# Minibinder design against isoaspartyl peptidase/L-asparaginase

The target was isoaspartyl peptidase/L-asparaginase from a bilaterian animal, possibly a single domain of it. The site comprised an exposed strand edge, a neighbouring helix and a largely hydrophobic sheet face.

Target sequence: MGEVKPTILIHGGAWAIPDHLVKDSVGGVKTAAKVGYNVLNKENGTALDAVEAAICSLEDNPAFDAGTGAVLNAAGDVELDAIIMEGKELRAGSIACVQNIKNPVKLARLVMEKTDHVMLVGQGANIFAEEMGVPEVPKTDLVTPEAVKYWEEYSKYKEAVHDLFNNKIKGAQGHDTVGAVAIDRQGNVACATSTGGITGKRVAELGTVLLGRSVRNFDSTDF

Starting binder, 64 residues: MVTVEEESDDGKLIVEIIISSHGYFVLVRDRDDEPVIEIDDDDDDDAFDVIAELFLALARPRRN

The binder's third strand initially paired with target I8 to G13, alongside the target helix bearing V29 to Y37, while the binder's helix covered the sheet around target V189. All structures and binding changes were computed, with nothing measured experimentally. Each trial modified the baseline, the best design up to that point, and replacement positions always refer to the binder.

Trial 1. The replacements were F to L at position 48, L to A at 56 and L to I at 58. The old residues touched target T177, T193, T208 and L210; F218; and I183 and V189, respectively. The set was predicted to be neutral and was not kept. L48 moved to target L210 and R213, A56 lost F218, and I58 met T7, I8 and V181. A new salt bridge from binder D49 to target R213 may have offset the losses.

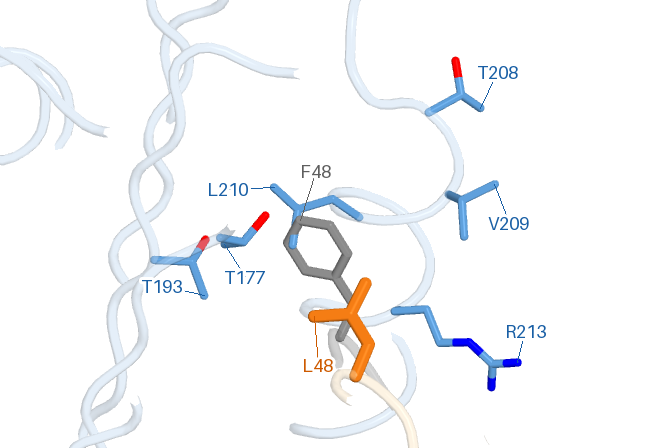
F to L at position 48 near target T193, T208, L210 and R213, with the old side chain gray, the new one orange and target residues blue. Throughout, dashed lines are the polar contacts of just the one model drawn; the description keeps to bonds found in a majority of the models.

Trial 2. This trial combined Y to F at position 24, V to Q at 26, D to A at 46 and L to F at 56. Binder Y24 and V26 paired with the target strand and leaned against its helix, D46 had no stable partner, and L56 touched target F218. Computed binding went down, and the complex could not be placed reliably. Polar glutamine may have suited the pocket at target V29 and A33 poorly.

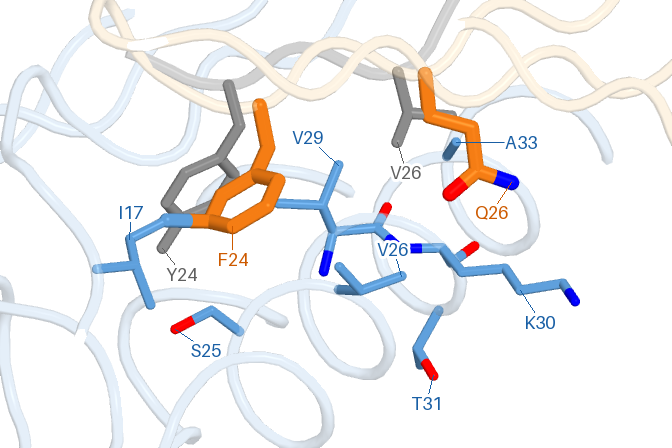
Y to F at position 24 and V to Q at 26, with target I17, S25, V29 and A33.

Trial 3. The changes were V to I at position 28, which paired with target I8 and touched A33 and Y37, and A to T at 52, which grazed target S214. The modelled interface improved greatly, and both entered the baseline. I28 kept the backbone pairing and reached target K34, while T52 settled against S214. Slightly larger beta-branched side chains probably filled spare room, though neither was tested alone.

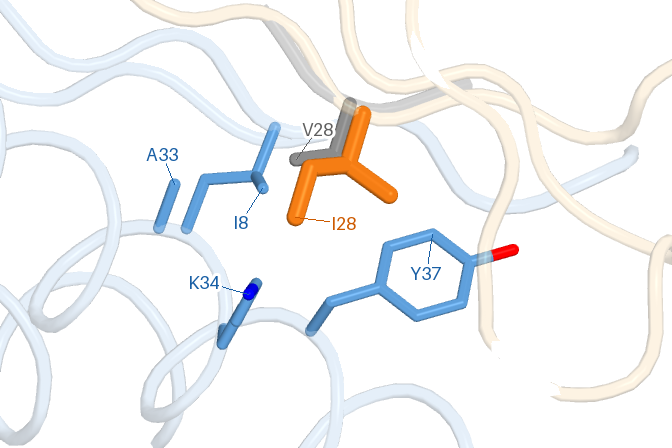
V to I at position 28, with target I8, A33, K34 and Y37.

Trial 4. The replacements were L to A at position 13, beside target Y37; F to Y at 55, against target M85 to G87, V189 to C191 and F218; and R to S at 63, which had no partner. Computed binding was about unchanged, so the baseline stayed. A13 still reached target Y37. Y55 hydrogen-bonded to the target G87 backbone but left M85 and E86, possibly an even trade.

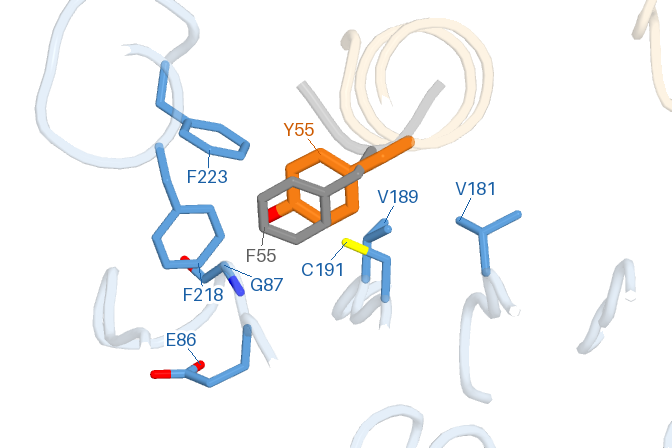
F to Y at position 55, with target G87, V189, C191 and F218.

Trial 5. The variant carried E to L at position 6, I to L at 28, R to K at 62 and R to A at 63. Binder E6 formed a salt bridge with target K30, I28 lay against the target helix, and neither arginine made lasting contact. The combination was predicted to be strongly deleterious. No dependable binding arrangement emerged, perhaps because a charge pair and a strand-favouring side chain went together.

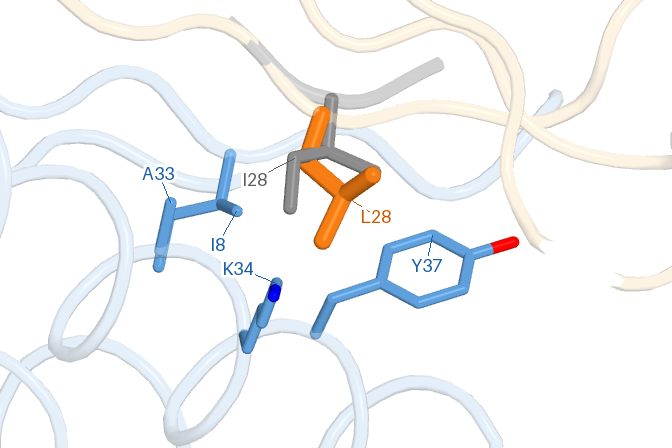
I to L at position 28, with target I8, A33, K34 and Y37.

Trial 6. Next came Y to I at position 24, R to Y at 29 and R to S at 62. In this baseline, Y24 touched target I17 and V26, R29 brushed target P6, T7 and Y37, and R62 was free. These were predicted to improve binding, and all were carried forward. I24 restored backbone bonding to target G12 and added S25 and V29, while Y29 rested on target T7. Isoleucine's preference for strands may have steadied the pairing.

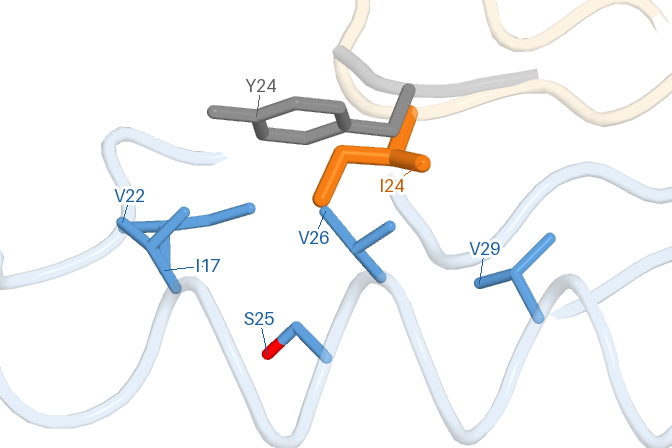
Y to I at position 24, with target I17, S25, V26 and V29.

Trial 7. The replacements were L to M at position 13, I to K at 17, D to S at 32 and I to V at 39. The originals touched target Y37, K30, K5 (lightly) and L9, respectively. Computed binding fell sharply. K17 left target K30, V39 lost L9, and the salt bridges to target K30 and K5 disappeared. Repulsion between binder K17 and target K30 was one plausible cause.

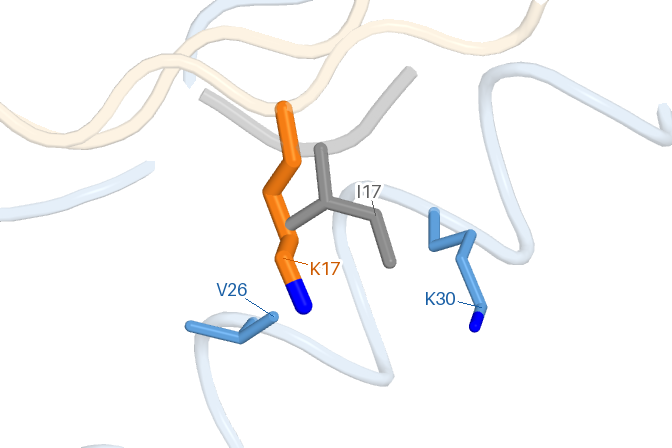
I to K at position 17, with target V26 and K30.

Trial 8. This trial made I to P at position 37, R to K at 60 and P to F at 61. I37 covered target T7 and L9, R60 skimmed target D222 and F223, and P61 had no partner. The modelled interface deteriorated markedly. None of the new residues held a contact, and binder I51 lost target A180 and V181. Proline probably uncovered the target strand and may have distorted the binder loop.

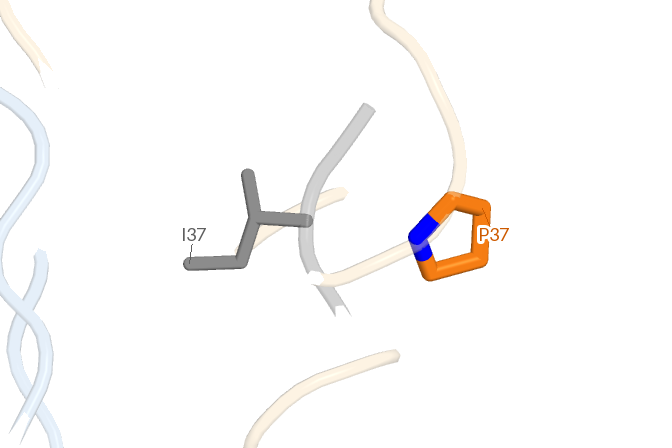
I to P at position 37, with the old binder overlaid on the new pose and no target residue near enough to draw.

Trial 9. The changes were F to K at position 25, against target L9 and H11; F to W at 48, against target R213; and P to L at 61, which was free. They were expected to hurt substantially. The binder's placement became uncertain, but burying lysine beside target L9 would likely be costly.

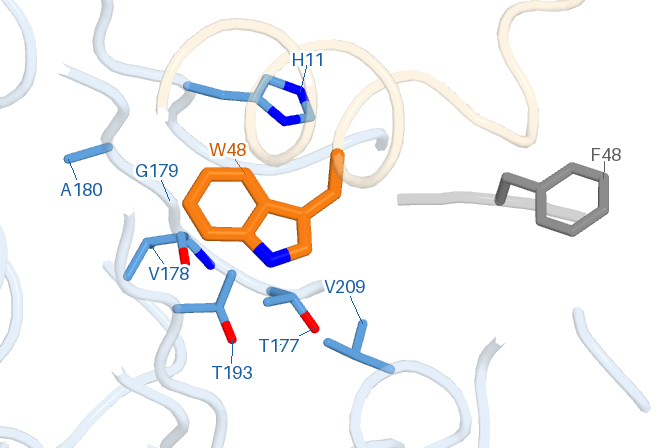
F to W at position 48, overlaid on the earlier design's pose, with target H11, T177, T193 and V209.

Trial 10. The variant combined E to D at position 6, F to M at 25, D to F at 30 and F to Y at 55. E6 and D30 formed salt bridges with target K30 and K5, F25 covered target L9 and H11, and F55 lay around target V189. The set was predicted to impair binding. M25 kept its partners and Y55 bonded to the target backbone at E86 and G87, but both salt bridges vanished. Since Y55 had appeared in a neutral variant, the lost charge pairs were likelier causes.

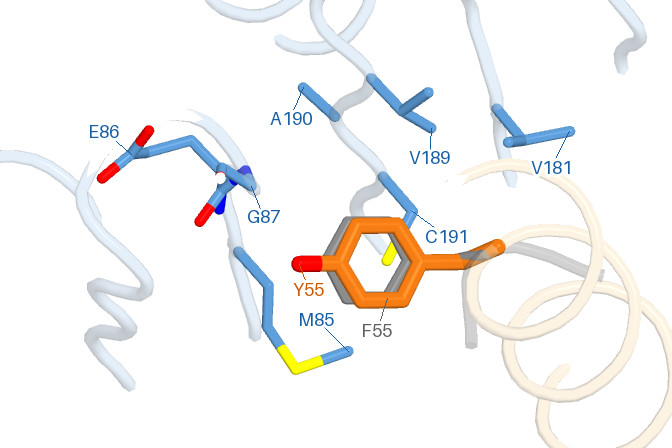
F to Y at position 55, with target M85, E86, G87 and V189.

Trial 11. The replacements were F to L at position 25, V to L at 26 and A to I at 59. F25 touched target L9 and H11; V26 paired with target I10 and touched V29, K30 and A33; A59 met target F223. Computed binding dropped steeply, leaving no trustworthy pose. The pairing strand may have needed particular shapes as well as hydrophobicity.

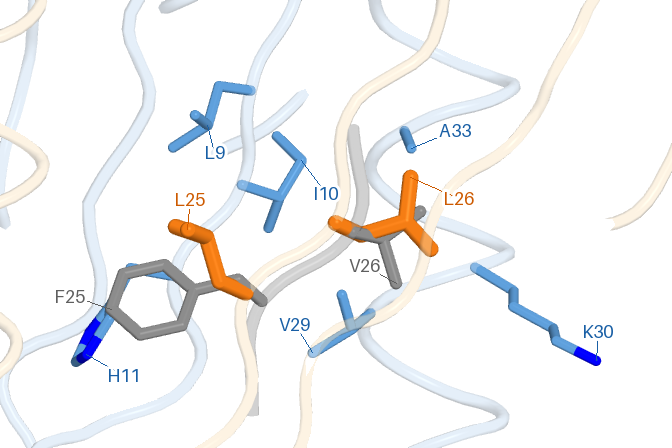
F to L at position 25 and V to L at 26, with target L9, H11, V29 and A33.

Trial 12. This trial made E to Q at position 6, I to H at 28, I to M at 37 and L to H at 56. The old residues engaged target K30; I8, A33, K34 and Y37; T7 and L9; and F223, respectively. A large loss of binding was predicted, with no settled complex. Removing a charge and putting polar rings at hydrophobic contacts could each have contributed.

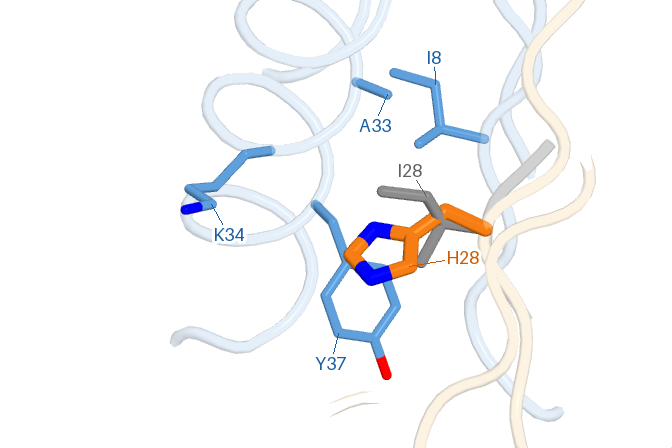
I to H at position 28, with target I8, A33, K34 and Y37.

Trial 13. The changes were I to K at position 37, over target T7 and L9, and F to W at 55, between target M85 to G87 and V189 to C191. The pair was predicted to be deleterious. K37 made no lasting contact, and W55 gained target V181 but lost M85 to G87 and F218. Tryptophan may have been too bulky for a pocket that accommodated tyrosine.

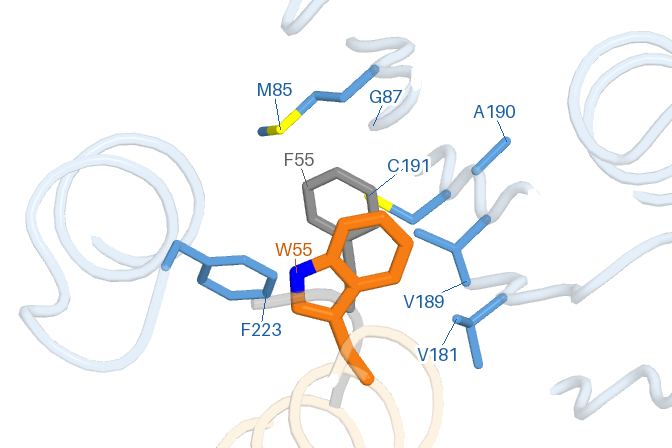
F to W at position 55, with target M85, G87, V181 and V189.

Trial 14. The variant carried S to K at position 21, F to R at 48, A to V at 59 and R to Y at 60. S21 was free, F48 touched target R213, A59 touched target F223, and R60 grazed target D222 and F223. Computed binding went up, and all four joined the baseline. The new contacts were faint: K21 with target W15, R48 with T208 and V209, V59 with G87, L90 and V189, and Y60 with L90. They did not clearly explain the gain.

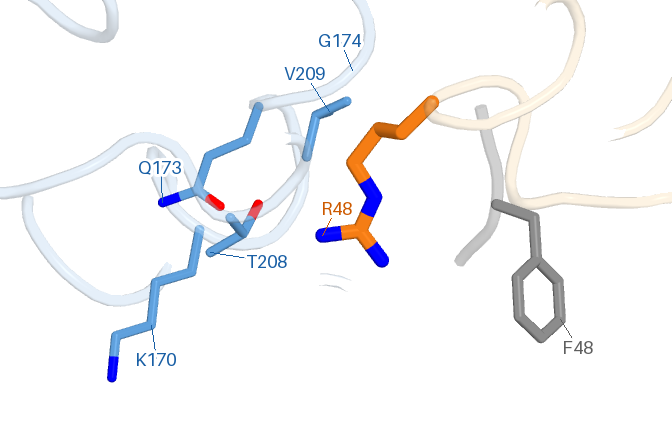
F to R at position 48, with the old binder overlaid on the new pose, near target Q173, T208 and V209.

Trial 15. The replacements were D to P at position 30, beside target K5; L to K at 56, on target F218; and L to V at 58, on target I183 and V189. The modelled interface deteriorated badly. P30 stayed by target K5, but K56 lost F218, V58 exchanged I183 for V181, and binder I51 left target G179 to V181. The binder's helix had apparently become less well seated.

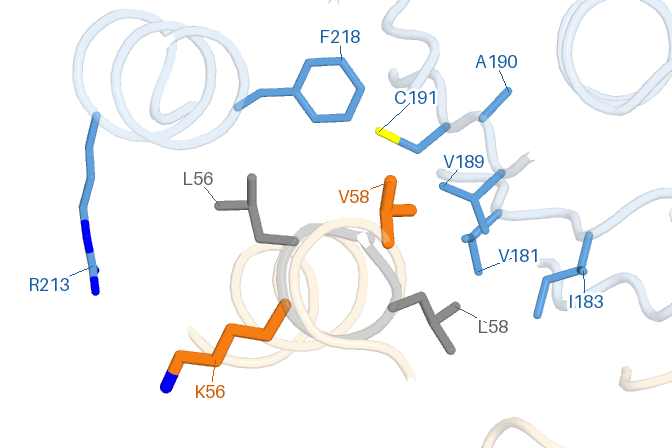
L to K at position 56 and L to V at 58, with target V181, I183, V189 and F218.

Trial 16. Next came I to V at position 24, R to G at 48, I to M at 51 and L to M at 56. I24 touched target S25, V26 and V29; R48 brushed target T208 and V209; I51 covered target H11 and G179 to V181; L56 met target F218. These were expected to hurt greatly. V24 kept its bond to target G12, M51 shifted toward L9, M56 lost F218, and G48 only grazed S214. Binder I37 and I39 also left target L9, suggesting that the disturbance had spread.

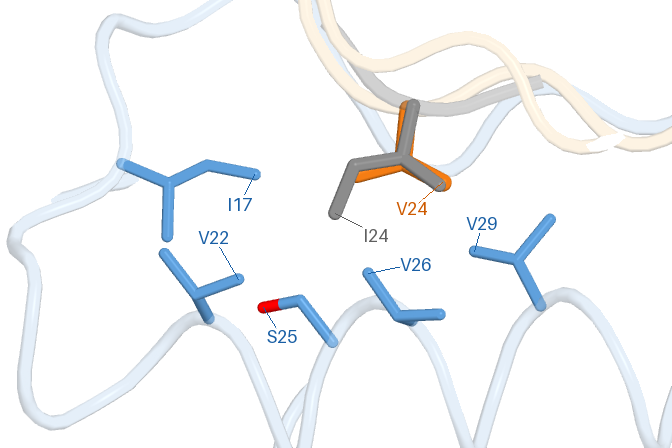
I to V at position 24, with target I17, S25, V26 and V29.

Trial 17. This trial combined L to Y at position 27, I to L at 28, I to L at 51 and L to M at 58. The originals touched target L9; I8, A33, K34 and Y37; H11 and G179 to V181; and I183 and V189, respectively. Binding was predicted to be severely impaired. Y27 added target T7, but L28 lost side-chain contact with I8, L51 lost H11 and V181, and M58 lost I183. Similar hydrophobic residues apparently fitted less closely.

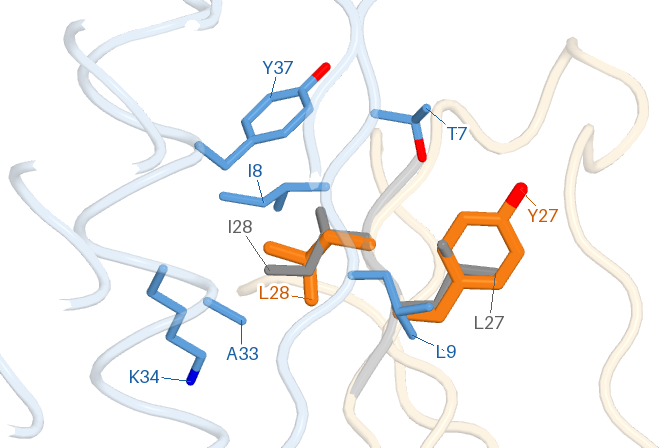
L to Y at position 27 and I to L at 28, with target T7, I8, L9 and Y37.

Trial 18. The changes were I to T at position 17, against target K30; D to E at 32, which had no partner; and L to K at 56, against target F218. Computed binding declined. The binder shifted, with T17 still at target K30 but E32 and K56 unengaged. Reduced hydrophobic cover may have loosened the fit.

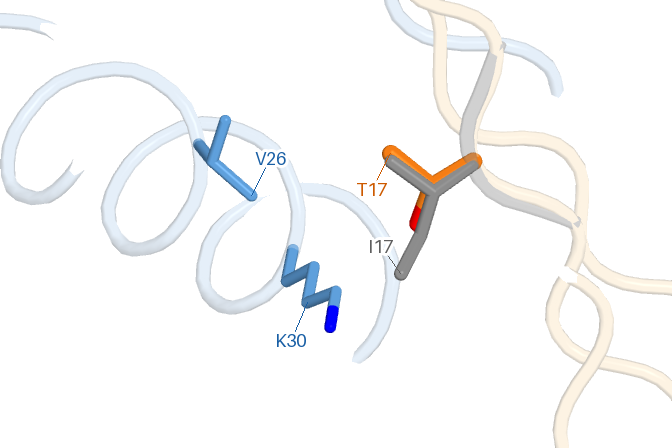
I to T at position 17, with target V26 and K30.

The best design came from trial 14 and included the replacements from trials 3 and 6. Its interface was modelled with confidence, and its predicted binding was far better than the starting binder's.

Final binder: MVTVEEESDDGKLIVEIIISKHGIFVLIYDRDDEPVIEIDDDDDDDARDVITELFLALVYPSRN

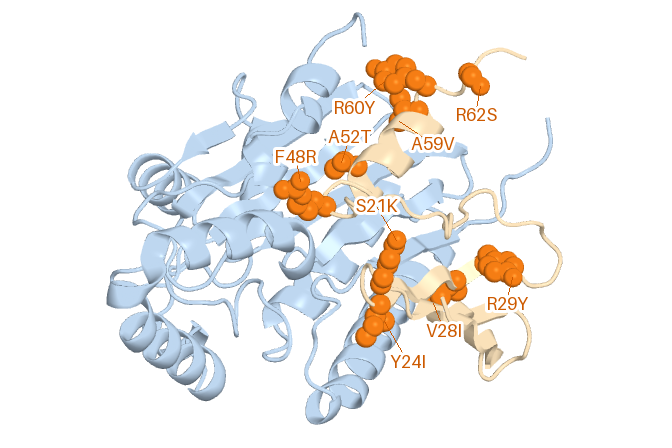
The final complex, with the target pale blue, the binder pale orange and side chains that differ from the start as orange spheres.

The predictions favoured a binder strand paired with target I8 to G12. Beta-branched I24, V26 and I28 faced the target helix, while binder F25, L27, I37 and I39 covered target L9. Binder E6 and I17 complemented the charge and aliphatic stem of target K30.

On the target sheet, the predictions favoured binder I51 against G179 to V181, T52 at S214, F55 around V189 to C191, and L58 against I183. Tyrosine appeared tolerable at 55. Binder L56 covered target F218, although alanine there occurred in a neutral variant.

Disfavoured variants included those with leucine or polar residues at binder positions 26 and 28, lysine at 17, 25, 37 or 56, proline at 30 or 37, tryptophan at 55, or no glutamate at 6. Because replacements always came in groups, each of these preferences remained an inference.